# Reshaping a minibinder for a glucuronosyltransferase

Our target is galactosylgalactosylxylosylprotein 3-beta-glucuronosyltransferase.

Here is its sequence: SLQMRTTHKVSVWPVGLVGGRRYERPLVENGKVVGWYTGWRADRPFAIDMAGFAVSLQVILSNPKAVFKRRGSQPGMQESDFLKQITTVEELEPKANNCTKVLVWHTRTEKVDLGNEPKYQLDTVKIEV

And here is the starting minibinder: QRLRRVKRVRFRLDGRGAEAFDLIDGHRLTLILVDGTLIIQSDKPLSSRVEMDFYVDPDRRLVIDVYEEEN

Structure prediction before any mutation:
Amino acid sequence: SLQMRTTHKVSVWPVGLVGGRRYERPLVENGKVVGWYTGWRADRPFAIDMAGFAVSLQVILSNPKAVFKRRGSQPGMQESDFLKQITTVEELEPKANNCTKVLVWHTRTEKVDLGNEPKYQLDTVKIEV
Amino acid sequence: QRLRRVKRVRFRLDGRGAEAFDLIDGHRLTLILVDGTLIIQSDKPLSSRVEMDFYVDPDRRLVIDVYEEEN
């Protein structure tokens, strides 16, 4: 709740049990998002899950043409195509202690899928889960 | 493929609220407005057939129209 009260544009945070990994998160350096820890398409402009961001009302109101669409977006690009209309990576506001604490998990996980963990380099910072 | 509006959510701009509902494909979407911030949560990644439009109606409410592709 307190974290949500400080969102000026778009806040981002880690999400558990997504992308075939224990978590996905923005990579943060000096208080700024600099990349993505993800098991899927890290080359996306905003390589985050929908449960991993919040948008200020003011940004929504000042960008009335911004829509979240499946049509016109390639598979898996809906978040990126939406967020690029309203913000930039440099303006993102990392939450959860510079994105080192998982606050949200997908709540209807049928079976945990960690198949991407062997394919990617492990995280270099301790993550509070 | 045809889009069907599955939900219209209306929040007062100066208020707080939460609406949770099932999409046609059974995924659950939750929309939360609190302290001037909109949070969009899903029980699975929103790479599915969902569209959302955002606008303000004459009664100063944020309206969120959620559409889902049939079939």
């Amino acid at each position: 709740s307190l974290q949500m009260r400080t969102t000026h544009k778009v806040s981002v945070w880690p999400v558990g049990l997504v992308g075939g990994r224990r978590y996905e998160r923005p990579l943060v350096e000096n208080g700024k998002v600099v990349g993505w820890y993800t098991g899927w398409r890290a080359d996306r402009p905003f390589a985050i899950d929908m449960a991993g961001f919040a948008v200020s009302l003011q940004v929504i109101l000042s960008n009335p043409k911004a829509v979240f669409k499946r049509r016109g977006s390639q598979p898996g690009m809906q978040e990126s195509d939406f967020l690029k209309q309203i913000t930039t990576v440099e303006e993102l506001e990392p939450k959860a202690n510079n994105c080192t604490k998982v606050l949200v998990w997908h709540t209807r996980t049928e079976k945990v899928d960690l198949g991407n963990e062997p394919k990617y380099q492990l995280d270099t910072v301790k993550i509070e889960v | 493929q045809r889009l069907r509006r599955v939900k219209r959510v209306r929040f007062r701009l100066d208020g707080r609220g939460a609406e949770a509902f099932d999409l046609i494909d059974g995924h659950r979407l939750t929309l939360i407005l609190v302290d001037g911030t909109l949070i969009i949560q899903s029980d699975k990644p929103l790479s599915s057939r969902v569209e959302m439009d955002f606008y303000v109606d004459p009664d100063r409410r944020l309206v969120i129209d959620v559409y889902e592709e049939e079939n």

Every structure and every effect on binding here is predicted by a computer model, not measured.

## Step 1: L38->M

As a result of the binder replacement L38->M, predicted affinity is lost. Binder L38, in strand 4, pairs its backbone with target V55 and rests against target I60. With methionine there, the binder cannot be placed reliably. Methionine could make the same backbone bond, so its longer, more flexible side chain is the likely problem. The starting design remains our parent sequence, the best so far.

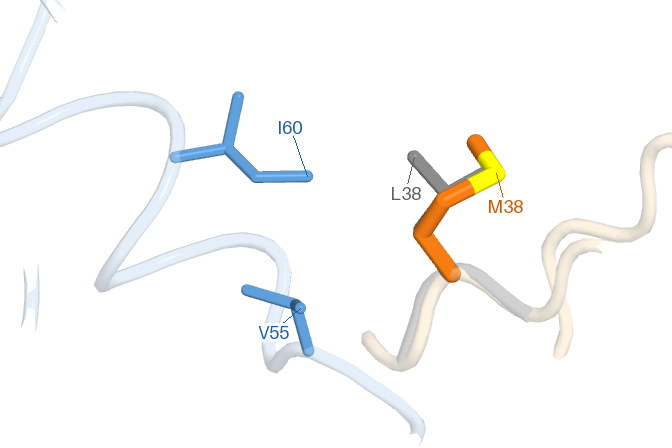
Binder L38->M, with the old side chain in gray, the new one in orange, and target V55 and I60 in blue. The close-ups each come from a single predicted structure, whose polar contacts are dashed; the discussion ignores those that don't recur across predictions.

## Step 2: L13->I and E51->K

The pair L13->I and E51->K appears to have little effect on predicted binding. At binder loop position 13, isoleucine meets target L57 as leucine does. In strand 5, binder E51 lies against target K69 and R70, whereas lysine only grazes target F68 and R70. You might expect a penalty for positive charge here, but the pair shows none. We keep the parent sequence.

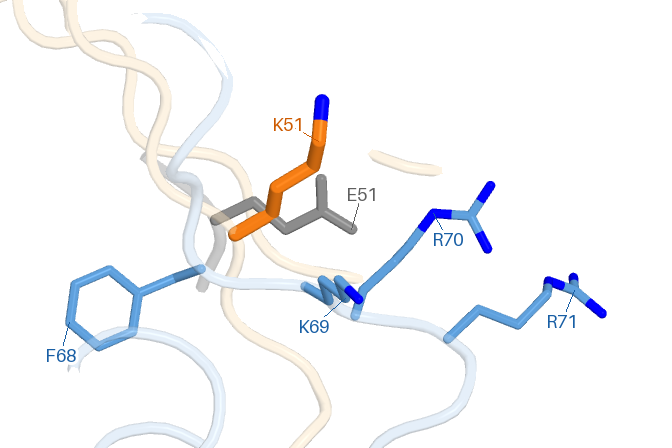
Binder E51->K beside target F68, K69, R70 and R71.

## Step 3: I39->W and P45->D

Relative to the parent sequence, I39->W with P45->D makes a poorer predicted binder. Binder I39, in strand 4, touches target M4, and the binder's loop residue P45 leans on target H106. The variant has no dependable bound arrangement. Tryptophan may be too bulky, or the loop may need proline's rigidity; we cannot separate the two, and neither is kept.

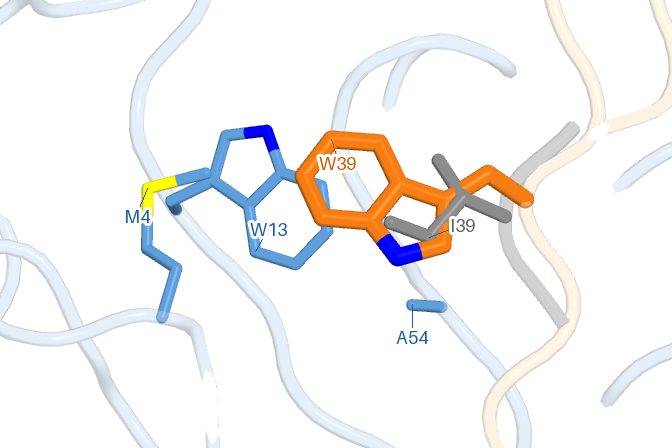
Binder I39->W with target M4, W13 and A54.

## Step 4: I39->L and I40->Y

Carrying I39->L and I40->Y, the binder forms a far weaker predicted interaction than the parent sequence. These strand 4 isoleucines contact target M4 and M50, respectively, and without them the binder's placement becomes uncertain. I suspect the large, polar-tipped tyrosine fits poorly against M50, although leucine could contribute. We discard both.

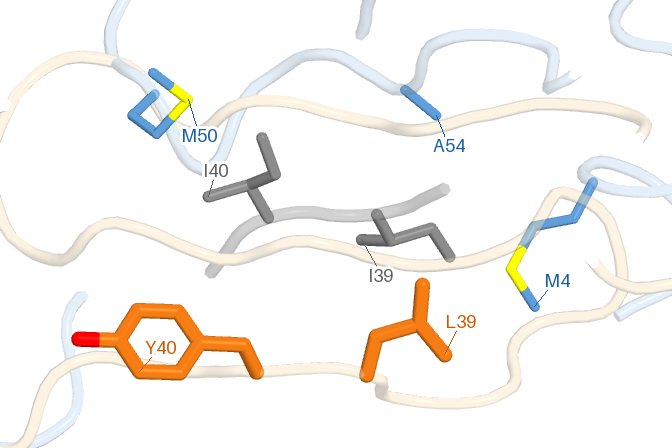
Binder I40->Y and I39->L, laid onto the earlier design's pose, with target M4, M50 and A54.

## Step 5: L38->V and L46->E

For the variant with L38->V and L46->E, the prediction is an affinity loss. In the parent sequence, L38 reaches target I60, and loop residue L46 sits against target M50 and F68. The variant gives no trustworthy complex. Valine may fall short of I60, and glutamate brings charge to a greasy patch, so either could be responsible. The parent sequence stands.

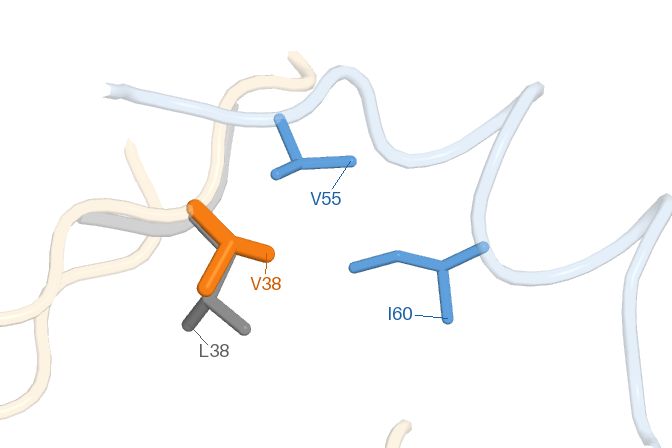
Binder L38->V near target V55 and I60.

## Step 6: S48->D

With S48->D, the binder is predicted to hold the target more firmly. This loop serine only brushes target R70 and Q78. Aspartate settles against R70, hydrogen-bonds to it through its own backbone, and also bonds to the backbone of target G76. Elsewhere, the backbone of binder K44 gains a hydrogen bond to target H106.

Because this replacement comes alone, we can give it the credit. A short, acidic hydrogen-bond acceptor plausibly suits a site offering both an arginine and accessible backbone. D48 joins the parent sequence.

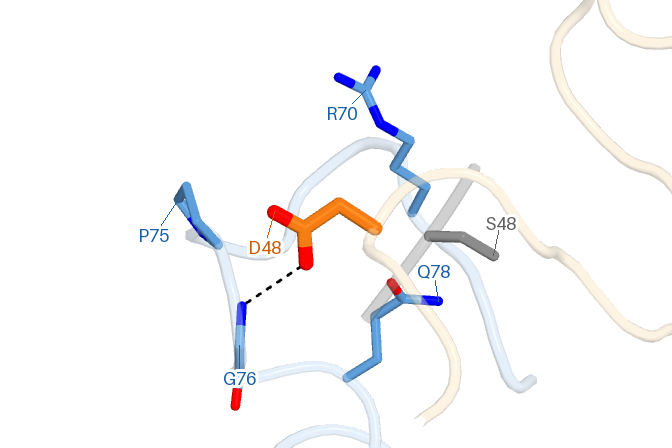
Binder S48->D among target R70, P75, G76 and Q78.

## Step 7: R16->D and D43->I

As a result of R16->D and D43->I, predicted affinity is neither clearly gained nor lost. Both sit in binder loops. Replacing R16 removes a positive charge near target R5, and the aspartate finds no lasting partner. Binder D43 has a salt bridge to target R108 and a backbone bond to target H106; isoleucine trades these for backbone pairing with target T107. Binder K44 also loses its bond to H106. Gains and losses may cancel, and we carry neither replacement forward.

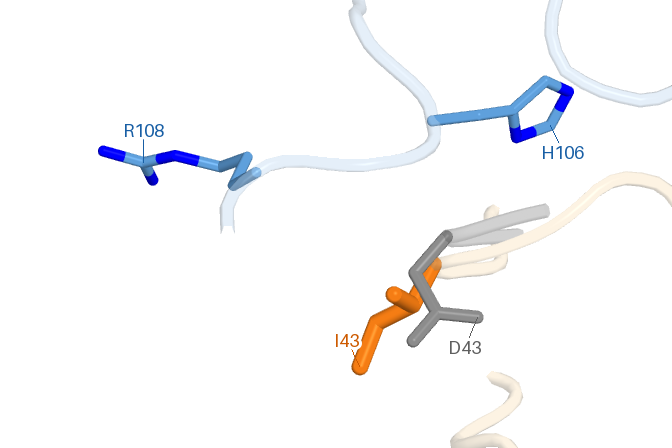
Binder D43->I with target H106 and R108.

## Step 8: E51->D and F54->A

Together, E51->D and F54->A appear to impair predicted binding severely. Along strand 5, binder E51 hydrogen-bonds to the backbone of target R70 and R71, while binder F54 nestles against the target's helical residues I60 and F82. With both shortened, no convincing complex emerges. Losing the ring probably leaves a hydrophobic gap, though aspartate's shorter reach may matter too. We drop both.

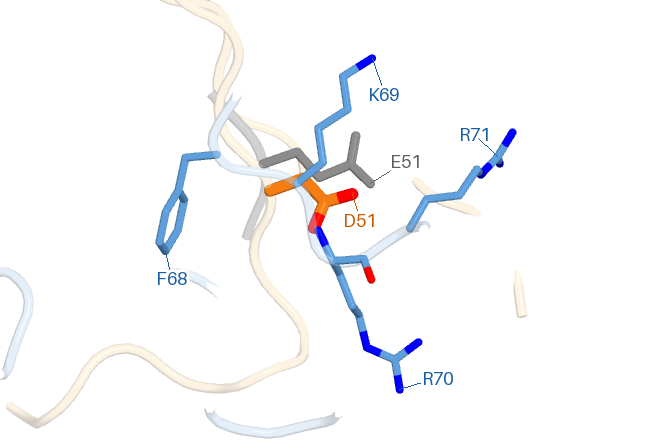
Binder E51->D alongside target F68, K69, R70 and R71.

## Step 9: I39->R and D43->T

Relative to the parent sequence, I39->R with D43->T makes a better predicted binder. Binder position 39 exchanges target M4 for target W13 and A54; arginine's long chain and flat charged tip often suit an aromatic neighbor. Threonine at 43 gives up the salt bridge to target R108 and only skims that loop.

Meanwhile, binder L33 and T37 pick up target L57 and A54, respectively, and binder R16 no longer sits near the like charge of target R5, though binder K44 and E51 lose some hydrogen bonding. Arginine is the tempting explanation, but it is never tested alone. Both replacements enter the parent sequence.

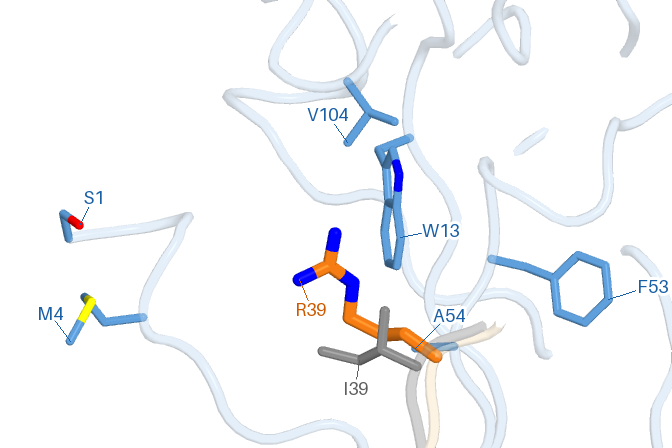
Binder I39->R with target residues including M4, W13 and A54.

## Step 10: G26->Q and L62->G

Carrying G26->Q and L62->G, the binder forms a much weaker modelled interaction. Binder G26, in a loop, has no regular contact with the target, while binder L62, in strand 6, meets target L57. The variant's position on the target is unresolved. Glycine at 62 removes a hydrophobic side chain and may loosen the strand, while glutamine at 26 could disturb the fold. Neither stays.

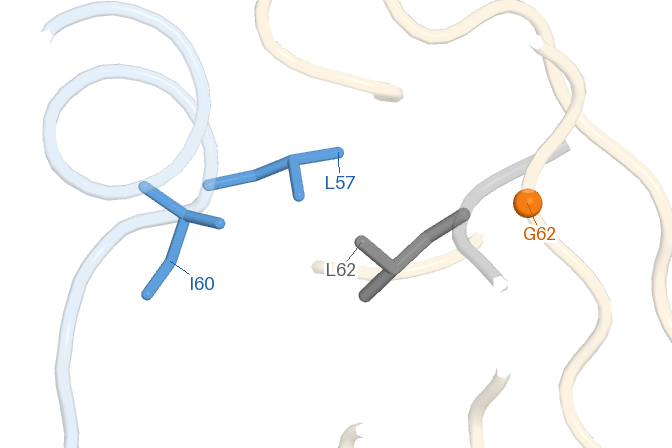
Binder L62->G near target L57 and I60.

## Step 11: D22->A and K44->R

For the variant with D22->A and K44->R, the prediction is an affinity gain. Binder position 22, in strand 2, has no persistent target contact before or after. In the binder's loop, K44 sits near the like charge of target R108; arginine, though still positive, loses that proximity and lightly touches target H106.

Notice the changes farther along. Binder S47 and V50 now contact target F68, and S47 hydrogen-bonds to target E79, while binder Q1 and E51 give up some contact with target R70. The benefit may therefore be indirect, and we cannot assign it to one replacement. Both go forward.

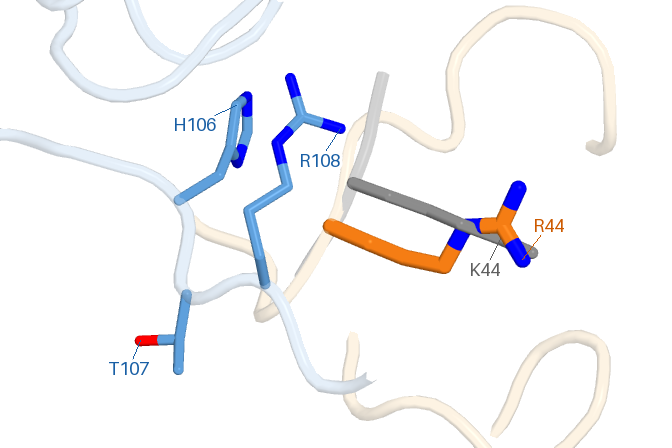
Binder K44->R beside target H106, T107 and R108.

## Step 12: M52->V

With M52->V, the binder is expected to hold the target far less firmly. Binder M52, in strand 5, both pairs its backbone with target F68 and lies against that residue. Valine leaves us without a reliable bound structure. It is hydrophobic and comfortable in strands, so the missing ingredient is probably methionine's reach or flexibility. We retain M52.

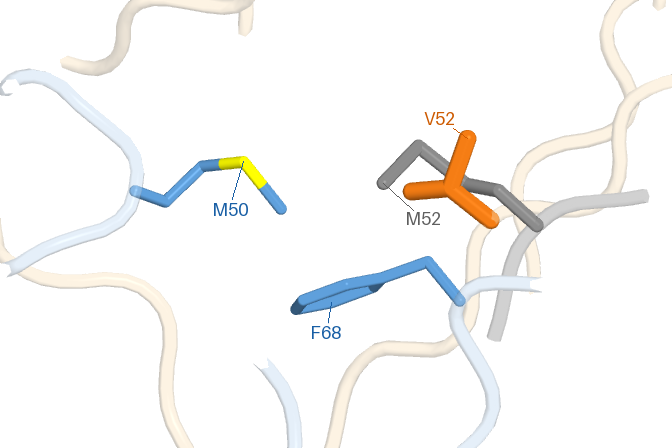
Binder M52->V with target M50 and F68.

## Step 13: L46->M and S47->D

As a result of L46->M and S47->D, predicted affinity falls. By now, binder loop position 46 hardly reaches target M50, and methionine does not change that. At 47, aspartate keeps contact with target F68 but loses serine's hydrogen bond to target E79, placing negative charge near target D49 and E79. Repulsion is the likely cause, right next to the position where aspartate helps. The parent sequence is unchanged.

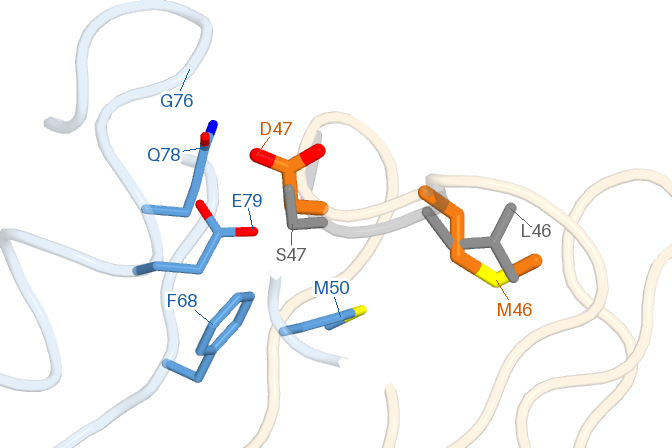
Binder S47->D and L46->M with target residues including M50, F68 and E79.

## Step 14: M52->W and V56->Y

The combination of M52->W and V56->Y appears to impair computed binding. In binder strand 5, tryptophan preserves the interactions with target F68 and adds target F82, while tyrosine turns a glancing contact with target L61 into a fuller one. Binder V50 also gains target M50, but binder L62 loses target L57. The added contacts do not explain the decline; perhaps the large rings shift the overall fit. We keep neither.

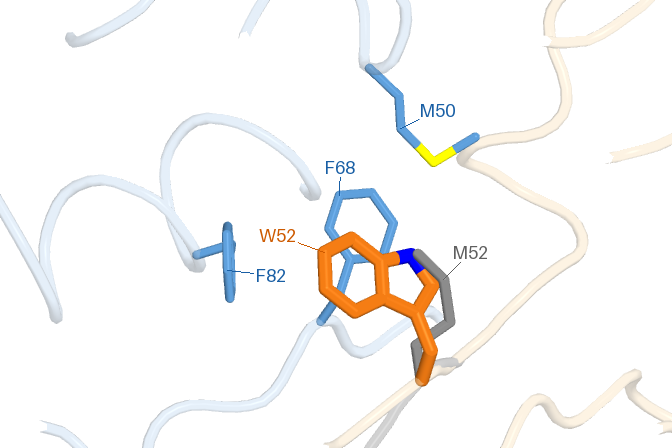
Binder M52->W among target M50, F68 and F82.

## Step 15: T43->D and E51->Q

Relative to the parent sequence, T43->D with E51->Q makes a far poorer predicted binder. Binder T43 by now pairs its backbone with target T107, and returning to aspartate loses that bond. Glutamine at 51 still touches target K69 but no longer bonds to the backbone of target R70 and R71. Binder S47 releases target F68 and E79, and binder L3 releases target R71, although binder L46 and D48 gain contacts.

Be careful about blame: earlier parent sequences carry D43, and step 2 tolerates lysine at 51. The cost may depend on the surrounding sequence. We set both aside.

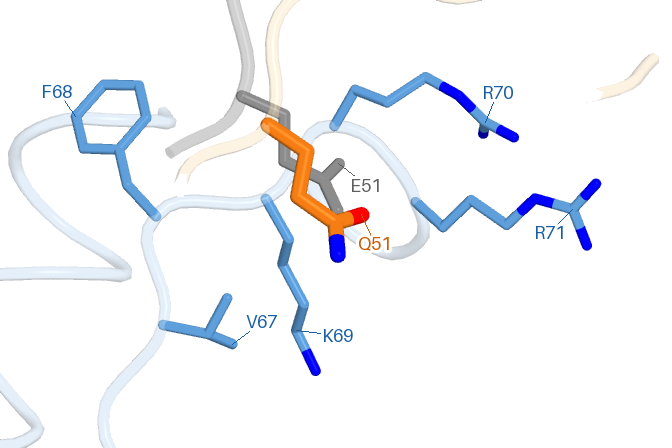
Binder E51->Q along the target stretch from V67 to R71.

## Step 16: Q41->L and D53->E

Carrying Q41->L and D53->E, the binder forms a far weaker predicted interaction. Binder Q41, in strand 4, has no consistent target partner, and binder D53, in strand 5, rests on target V67. The variant cannot be positioned with confidence, and these contacts do not explain so large a loss. Neither replacement is adopted.

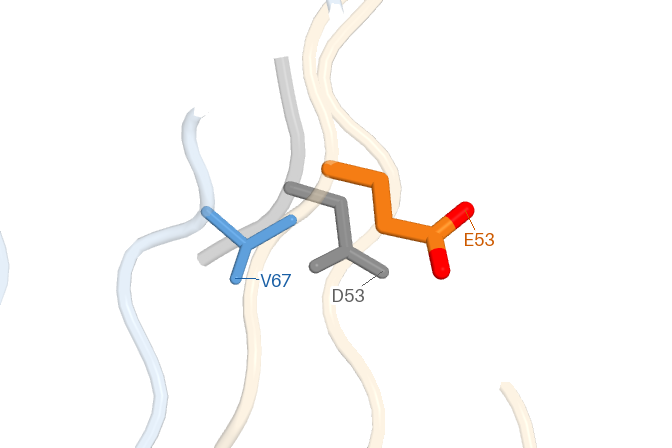
Binder D53->E next to target V67.

## The resulting design

The best design is the one from step 11. It carries D22->A, I39->R, D43->T, K44->R and S48->D, has a confidently modelled interface, and is predicted to bind far better than the start.

Here is its sequence: QRLRRVKRVRFRLDGRGAEAFALIDGHRLTLILVDGTLRIQSTRPLSDRVEMDFYVDPDRRLVIDVYEEEN

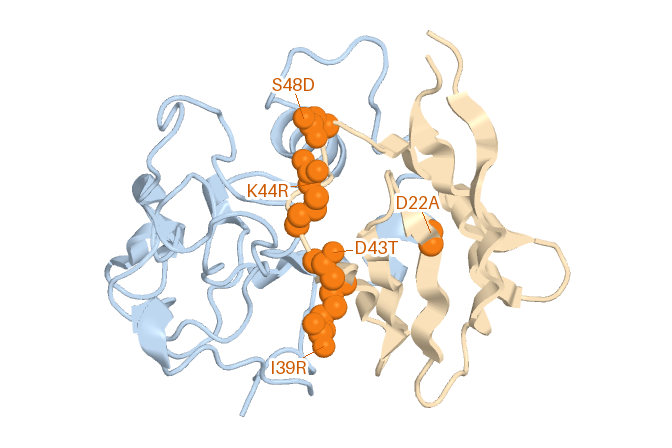
The whole final complex, with the target in pale blue, the binder in pale orange, and side chains that differ from the start as orange spheres.

## What this target wants

So what do the predictions favor? First, backbone pairing supported by well-fitted hydrophobic side chains. Binder G36, L38 and M52 pair with target L57, V55 and F68, respectively. Single replacements support leucine at 38 and methionine at 52. Binder I40 against target M50, F54 against target I60 and F82, and L62 against target L57 also look worth preserving, though that evidence comes from paired replacements.

Around this core, the predictions favor carefully placed polar groups. The clearest is aspartate at binder position 48, beside target R70 and G76. With less certainty, they favor a neutral hydrogen-bond donor at 47 facing target E79, arginine at 39 against target W13, threonine and arginine at 43 and 44, and glutamate at 51 reaching the target's backbone.

Finally, the predictions argue against trimming the hydrophobic core, crowding it with larger aromatic rings, or putting negative charge at binder positions 46 and 47.